Interviewer: The target is a DUF2218 domain-containing protein from Microvirga: MAALRSEASVGTLVPDRYLAQLCQHLSREVTATYSGREGRAEFGFGQCKLQTGRRALMLVVEAEDENSLARVQHIVSSYLKRSMWREKPTINWIRKSD

The starting design is an 84-residue minibinder: SLEEFLLDSGFFSQEEFREFLEEVAENPEKREEAEAVLRLFEEARRRGNEEALRHIRRAVNPYFEGEDFSEEAVRAAAEVLRNA

A model of the two together, with the target as the first chain:
């Protein structure tokens, strides 16, 4: 059965900085790793994949049900709003279908 | 909780937190609120009072959802410092 998935792209000139910061911070509580331009966090109830573009931090979140998907989205959004406070990001999640 | 952990530590340093408050204080409508929190932050930092610092950090969380700072959290920080 396919997991539910949402994606977001967050504009920034330093996407690798925020990817590293999020993964490093999350690794204190969950399995989270990063390497170069990619990162991944596993929450148990869902997961988040991160990738840097030239001017964006790209996010893919997945979970088995709607409540878990929303929870992953909220955790990631809330962290990025605070860590990127200077950029005042707008994070729009786009639901993806198979 | 994981959510509380992430919200409590979304700023990477005390200096970054100060810079955030100073930027909020540039808005005249928020200046008094931000300056009050900044005074409590500097006192808590000077004393090394981690409990007060935790309340101060959580006081700003509503700002990121478009709300005023938490008056309850500000009062909690002030009470901790008064009793220390």
């Amino acid at each position: 059965m396919a997991a539910l998935r949402s994606e977001a792209s967050v504009g920034t000139l330093v996407p690798d900085r925020y990817l590293a910061q999020l993964c490093q911070h999350l690794s204190r509580e969950v399995t989270a790793t990063y390497s170069g331009r990619e990162g991944r966090a596993e929450f148990g109830f869902g997961q988040c994949k991160l990738q840097t573009g030239r001017r964006a931090l790209m996010l893919v979140v997945e979970a088995e049900d709607e409540n878990s998907l929303a929870r992953v989205q909220h955790i990631v959004s809330s962290y990025l709003k605070r860590s990127m406070w200077r950029e005042k990001p707008t994070i729009n999640w786009i639901r993806k279908s198979d | 909780s994981l959510e509380e952990f992430l919200l409590d530590s979304g700023f990477f340093s005390q200096e970054e937190f100060r810079e955030f408050l100073e930027e909020v204080a540039e808005n005249p409508e928020k200046r008094e609120e931000a300056e009050a929190v900044l005074r409590l932050f500097e006192e808590a930092r000077r004393r090394g009072n981690e409990e007060a610092l935790r309340h101060i950090r959580r006081a700003v969380n509503p700002y990121f959802e478009g709300e005023d700072f938490s008056e309850e959290a500000v009062r909690a920080a002030a009470e901790v410092l008064r009793n220390a």

Where do they meet?

Designer: Every structure and binding effect here is inferred by computation, and none is measured. The binder's first helix lies against target H25, R28, E29 and I75. Binder F11, F20 and F64 gather around target W85, while binder glutamates 16, 19, 23 and 65 form salt bridges with a basic patch of target K81, R86 and K88. This design is our baseline until a trial improves on it.

Interviewer: What does the first trial, L6F+F64K, do?

Designer: It is predicted to weaken binding. Binder L6 rests against target H25, L26 and I75, and binder F64, in helix 4, against target K81, R82 and W85. Neither replacement holds a steady contact, and binder L7 and N61 lose target R82. Lysine probably suits this positive patch poorly, though either swap could be responsible.

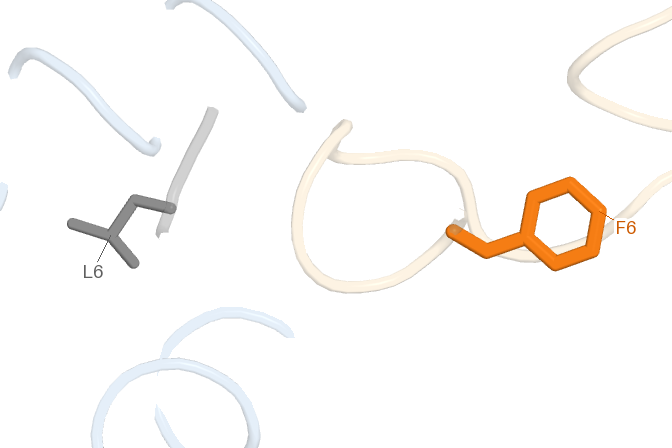
L6F, with the old binder laid onto the new pose, old side chain gray and new orange; target residues, blue in other close-ups, are too distant to draw. Each close-up shows one of several predicted models, with close polar atoms joined by dashes; only those that persist from model to model count as bonds in the text.

Interviewer: And L7S+E23L?

Designer: That variant is predicted to bind far more weakly. In the baseline, binder L7 touches target R82, while binder E23 lies against target W85 and pairs with target K88. The variant has no reliable placement, so lost packing and lost charge are only plausible causes.

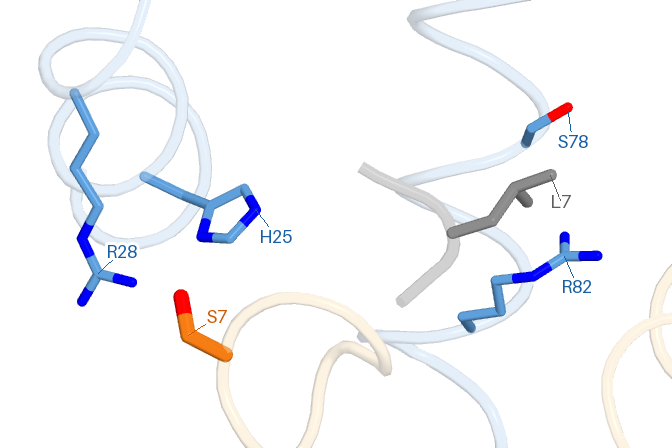
L7S, laid onto the earlier pose, with target H25, R28, S78 and R82.

Interviewer: What about L7A+E19D?

Designer: It is predicted to bind worse. Binder position 7 trades packing on target R82 for a backbone hydrogen bond with target Y79. In helix 2, the shorter D19 keeps the salt bridge to target R86 but no longer reaches target W85. The binder shifts, and its L2 loses its packing.

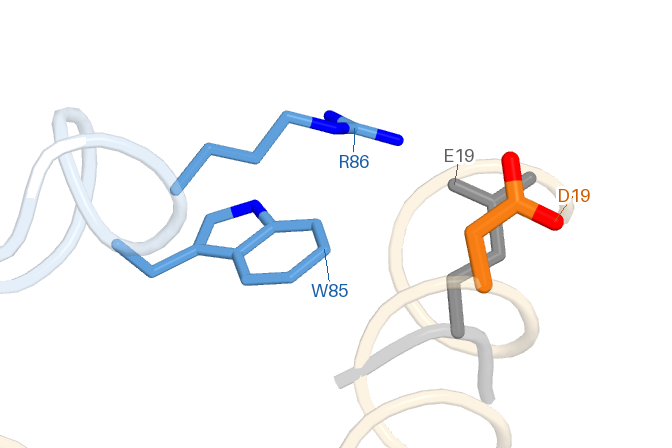
E19D beside target W85 and R86.

Interviewer: How does E16D+E23D fare?

Designer: This pair is predicted to improve binding, and it becomes the baseline. Both helix 2 acids shorten by one carbon. D16 gives up packing on target W85 but keeps its hydrogen bond there and its salt bridge to target R86. D23 still meets target W85 and K88. Aspartate may hold these partners with less flexibility to lose, but contacts elsewhere are both gained and lost, so the cause is unclear.

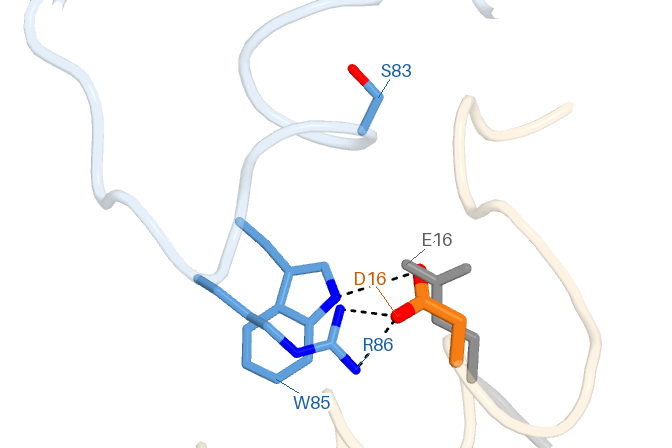
E16D with target S83, W85 and R86.

Interviewer: What happens with L7E+S9M+E33R?

Designer: The design is predicted to bind more tightly, so all three swaps carry forward. Binder L7 has no steady partner in the outgoing baseline, whereas E7 lies against target R28 and makes a backbone hydrogen bond with target Y79. Binder S9 only grazes target H25, whereas M9 packs against target R82 and makes a backbone hydrogen bond with it. Position 33, in helix 3, has no lasting target contact either way.

The pose shifts too: binder L2 and F5 lose contacts, while binder D8 engages target R28 and R82, and binder G10 bonds to target Q21. An acid near one arginine and a long nonpolar chain along another make chemical sense, but no swap can be credited alone.

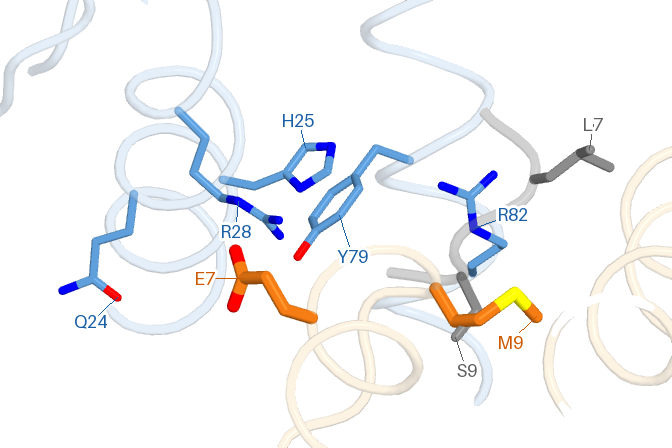
L7E+S9M, with the old binder laid onto the new pose, among target Q24, H25, R28, Y79 and R82.

Interviewer: And M9R+F11L+E19L?

Designer: Together they are predicted to impair binding severely. The binder moves, and its position 9 leaves target R82 and puts a positive charge near target R28, where repulsion is likely. In the binder's loop, L11 only brushes the target W85 ring that F11 packs against. Binder L19 still touches that ring but cannot replace the salt bridge to target R86.

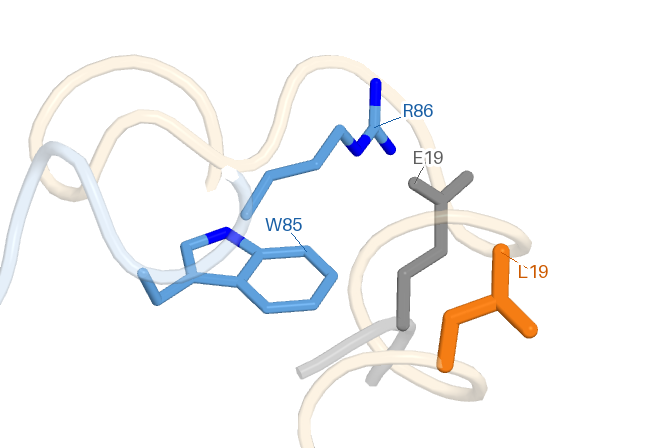
E19L next to target W85 and R86.

Interviewer: What comes of E19D+F64M?

Designer: It is predicted to bind much worse. Binder D19 retains both target partners, W85 and R86. Binder F64 now spans target K81 and R82, but M64 reaches only the arginine. The salt bridge from binder E65 to target K81 also goes, as does binder M9's backbone bond. A broad ring may support this patch better than a flexible chain, although the shorter acid could also contribute.

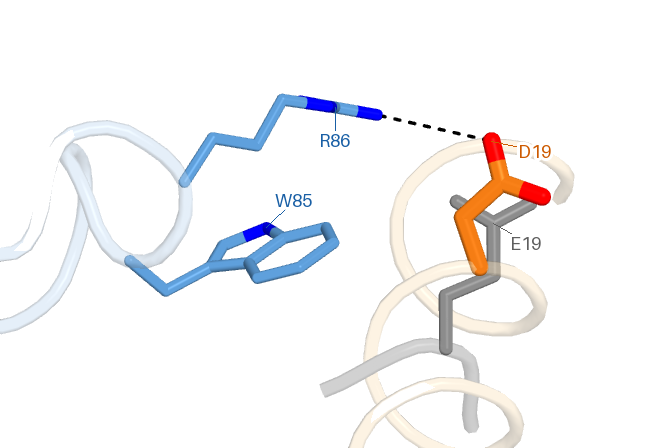
E19D with target W85 and R86.

Interviewer: How about D16E+F20L+F64Y?

Designer: This trial is predicted to weaken binding greatly. Baseline D16 bonds to target W85 and R86, while the two phenylalanines cover target W85, K81 and R82. The swaps look conservative, yet no dependable pose emerges, so the contacts cannot show which matters.

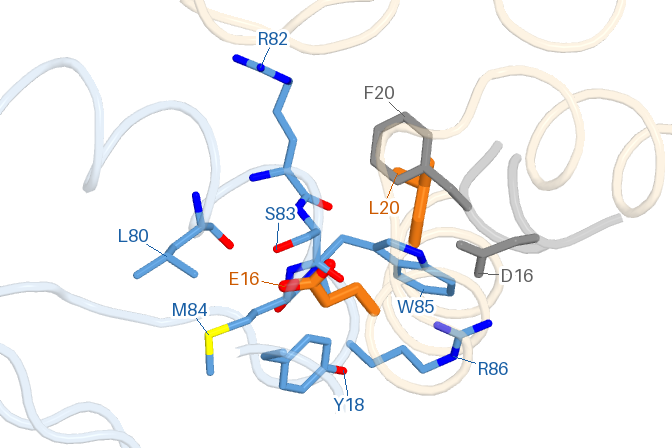
D16E+F20L, laid onto the earlier pose, with target residues including R82, W85 and R86.

Interviewer: What does D16P+F20V give?

Designer: A design predicted to bind far more weakly, with no trustworthy pose. Proline removes the acid that pairs with target R86 and may disturb binder helix 2. Valine offers target W85 much less surface than phenylalanine does. Both explanations are inferences from the baseline.

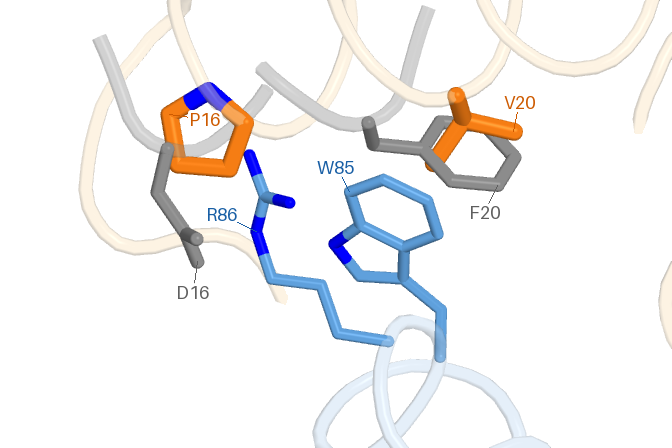
D16P+F20V near target W85 and R86.

Interviewer: And F11D+D16E?

Designer: It is predicted to bind far worse, and its placement is uncertain. Binder F11 normally rests on target W85, and a small charged group is probably a poor substitute for that ring. Glutamate at binder position 16 reaches target W85 and R86 in the starting design, but it may fit this baseline differently.

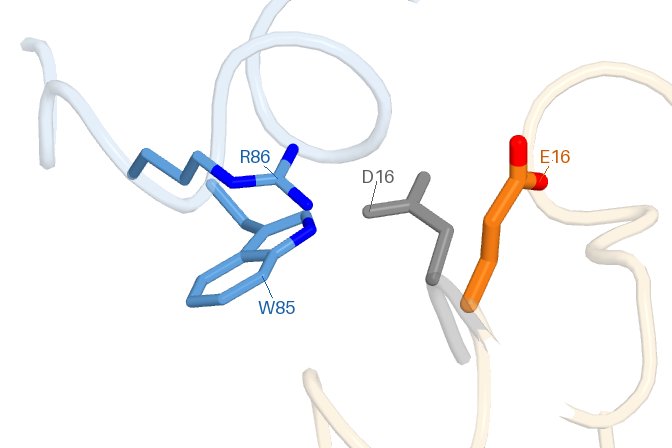
D16E, laid onto the earlier pose, beside target W85 and R86.

Interviewer: What is the result for D16L+F64W?

Designer: The pair is predicted to impair binding heavily. Leucine cannot make binder D16's hydrogen bond to target W85 or its salt bridge to target R86. Tryptophan may be too bulky where binder F64 meets target K81 and R82. Without a credible pose, neither idea can be checked.

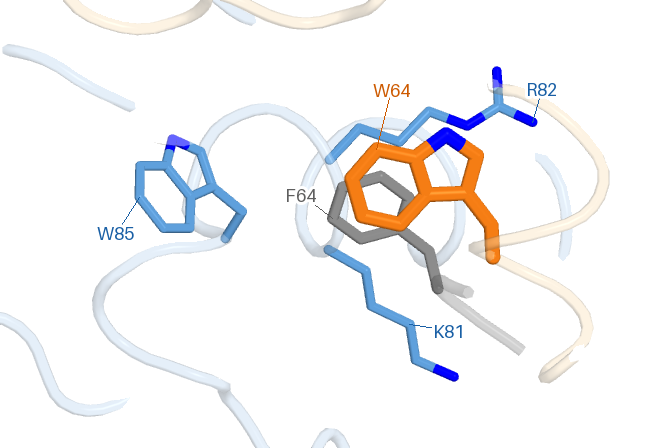
F64W with target K81, R82 and W85.

Interviewer: How does F12N+L53F do?

Designer: It is predicted to strengthen binding, and both swaps join the baseline. In the binder's loop, F12 lies against target R17, Y18 and Q21. N12 replaces that packing with a hydrogen bond to target Q21, and pairing two amides may suit this polar spot. Binder position 53, in helix 4, has no steady target contact before or after, though it could act through the binder's fold.

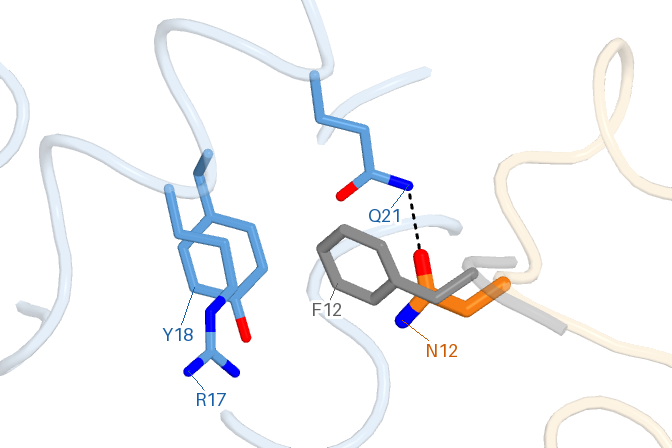
F12N alongside target R17, Y18 and Q21.

Interviewer: What about D16M+F20L?

Designer: That design is predicted to bind much more weakly. Binder M16 loses the aspartate's hydrogen bond and salt bridge, and only skims target W85. Binder L20 still packs against that tryptophan, but binder E19 no longer does, and binder N12 loses its bond to target Q21. Nonpolar contact alone seems insufficient here.

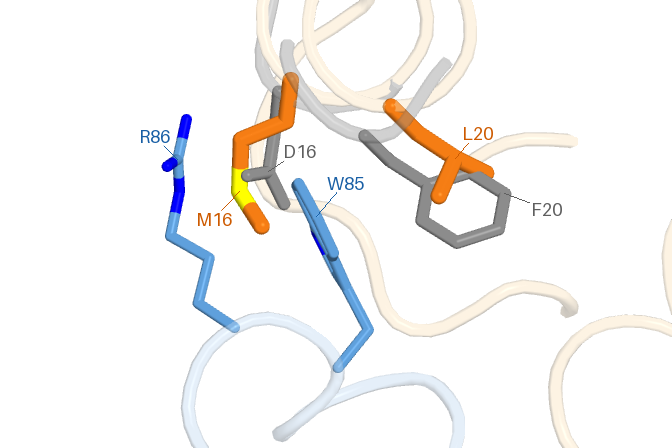
D16M+F20L beside target W85 and R86.

Interviewer: And F20A+N61T+E65G?

Designer: These are predicted to weaken binding sharply, leaving no reliable pose. Alanine removes a ring from beside target W85. Glycine removes the acid paired with target K81 and may loosen binder helix 4. Binder N61 only grazes target R82 in the baseline, so it has less direct contact to lose.

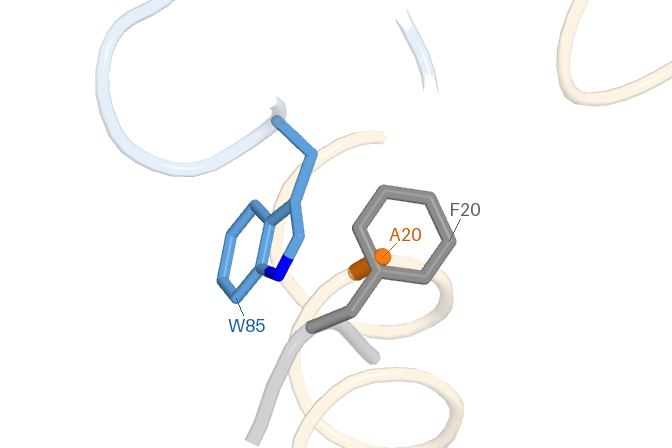
F20A next to target W85.

Interviewer: What happens with D16E+E65D?

Designer: It is predicted to bind much worse, although every charge is conserved. Binder E16 keeps the bonds to target W85 and R86 and adds packing on the tryptophan. Binder D65 leaves target K81 for target H74 and S78. Binder N61 gains a hydrogen bond, but binder E7, D8 and M9 each lose a contact. Acid length may therefore influence how the whole binder sits.

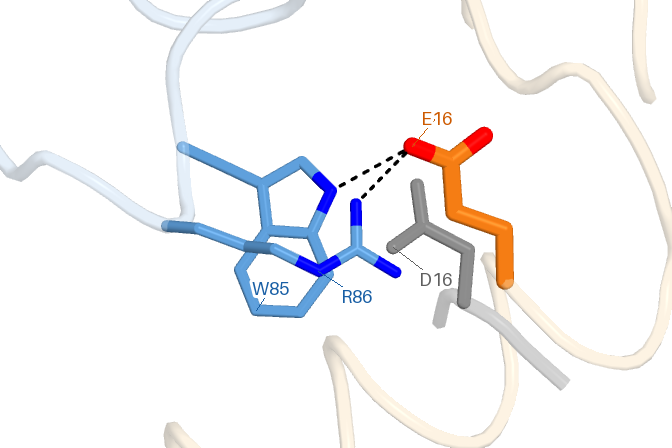
D16E with target W85 and R86.

Interviewer: How does E7F+F11V fare?

Designer: It is predicted to impair binding greatly. Baseline E7 now makes a hydrogen bond to target H25 and a salt bridge to target R28. Binder F7 touches both but can form neither bond. The smaller V11 scarcely reaches target W85 and R82, and binder M9 and G10 lose contacts too. Losing polar bonds and aromatic packing together is a likely explanation.

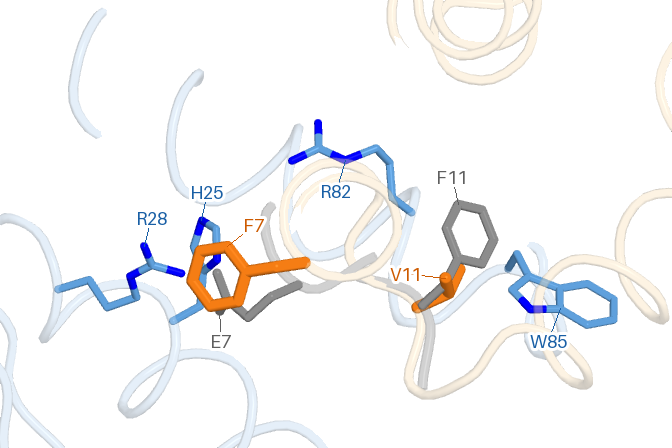
E7F+F11V among target H25, R28, R82 and W85.

Interviewer: Which design is best overall?

Designer: The one carrying L7E+S9M+F12N+E16D+E23D+E33R+L53F. It is predicted to bind far more tightly than the start, with a confidently modelled interface.

Its sequence is: SLEEFLEDMGFNSQEDFREFLEDVAENPEKRERAEAVLRLFEEARRRGNEEAFRHIRRAVNPYFEGEDFSEEAVRAAAEVLRNA

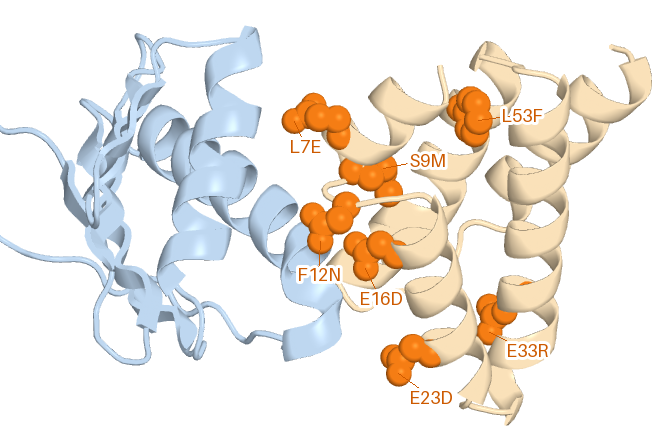
The whole final complex, with the target pale blue, the binder pale orange and side chains that differ from the start as orange spheres.

Interviewer: What does this target want from a binder?

Designer: The predictions favor aromatic packing bordered by acids. Binder F11 and F20 cover target W85, and binder F64 lies across target K81 and R82. Around them, binder D16 and E19 pair with target R86, binder D23 with target K88, and binder E65 with target K81.

Along helix 1 and the following loop, they favor glutamate at binder position 7 for target H25 and R28, methionine at 9 along target R82, and asparagine at 12 for target Q21. Backbone hydrogen bonds involving binder positions 8 to 10 help hold that stretch.

They disfavor designs that replace those three phenylalanines, exchange the interface acids for nonpolar residues, or put positive charge near the target's basic side chains. Aspartate and glutamate should not be assumed interchangeable either. Because every trial combines swaps, these preferences describe a pattern across designs, and no single position's effect is established.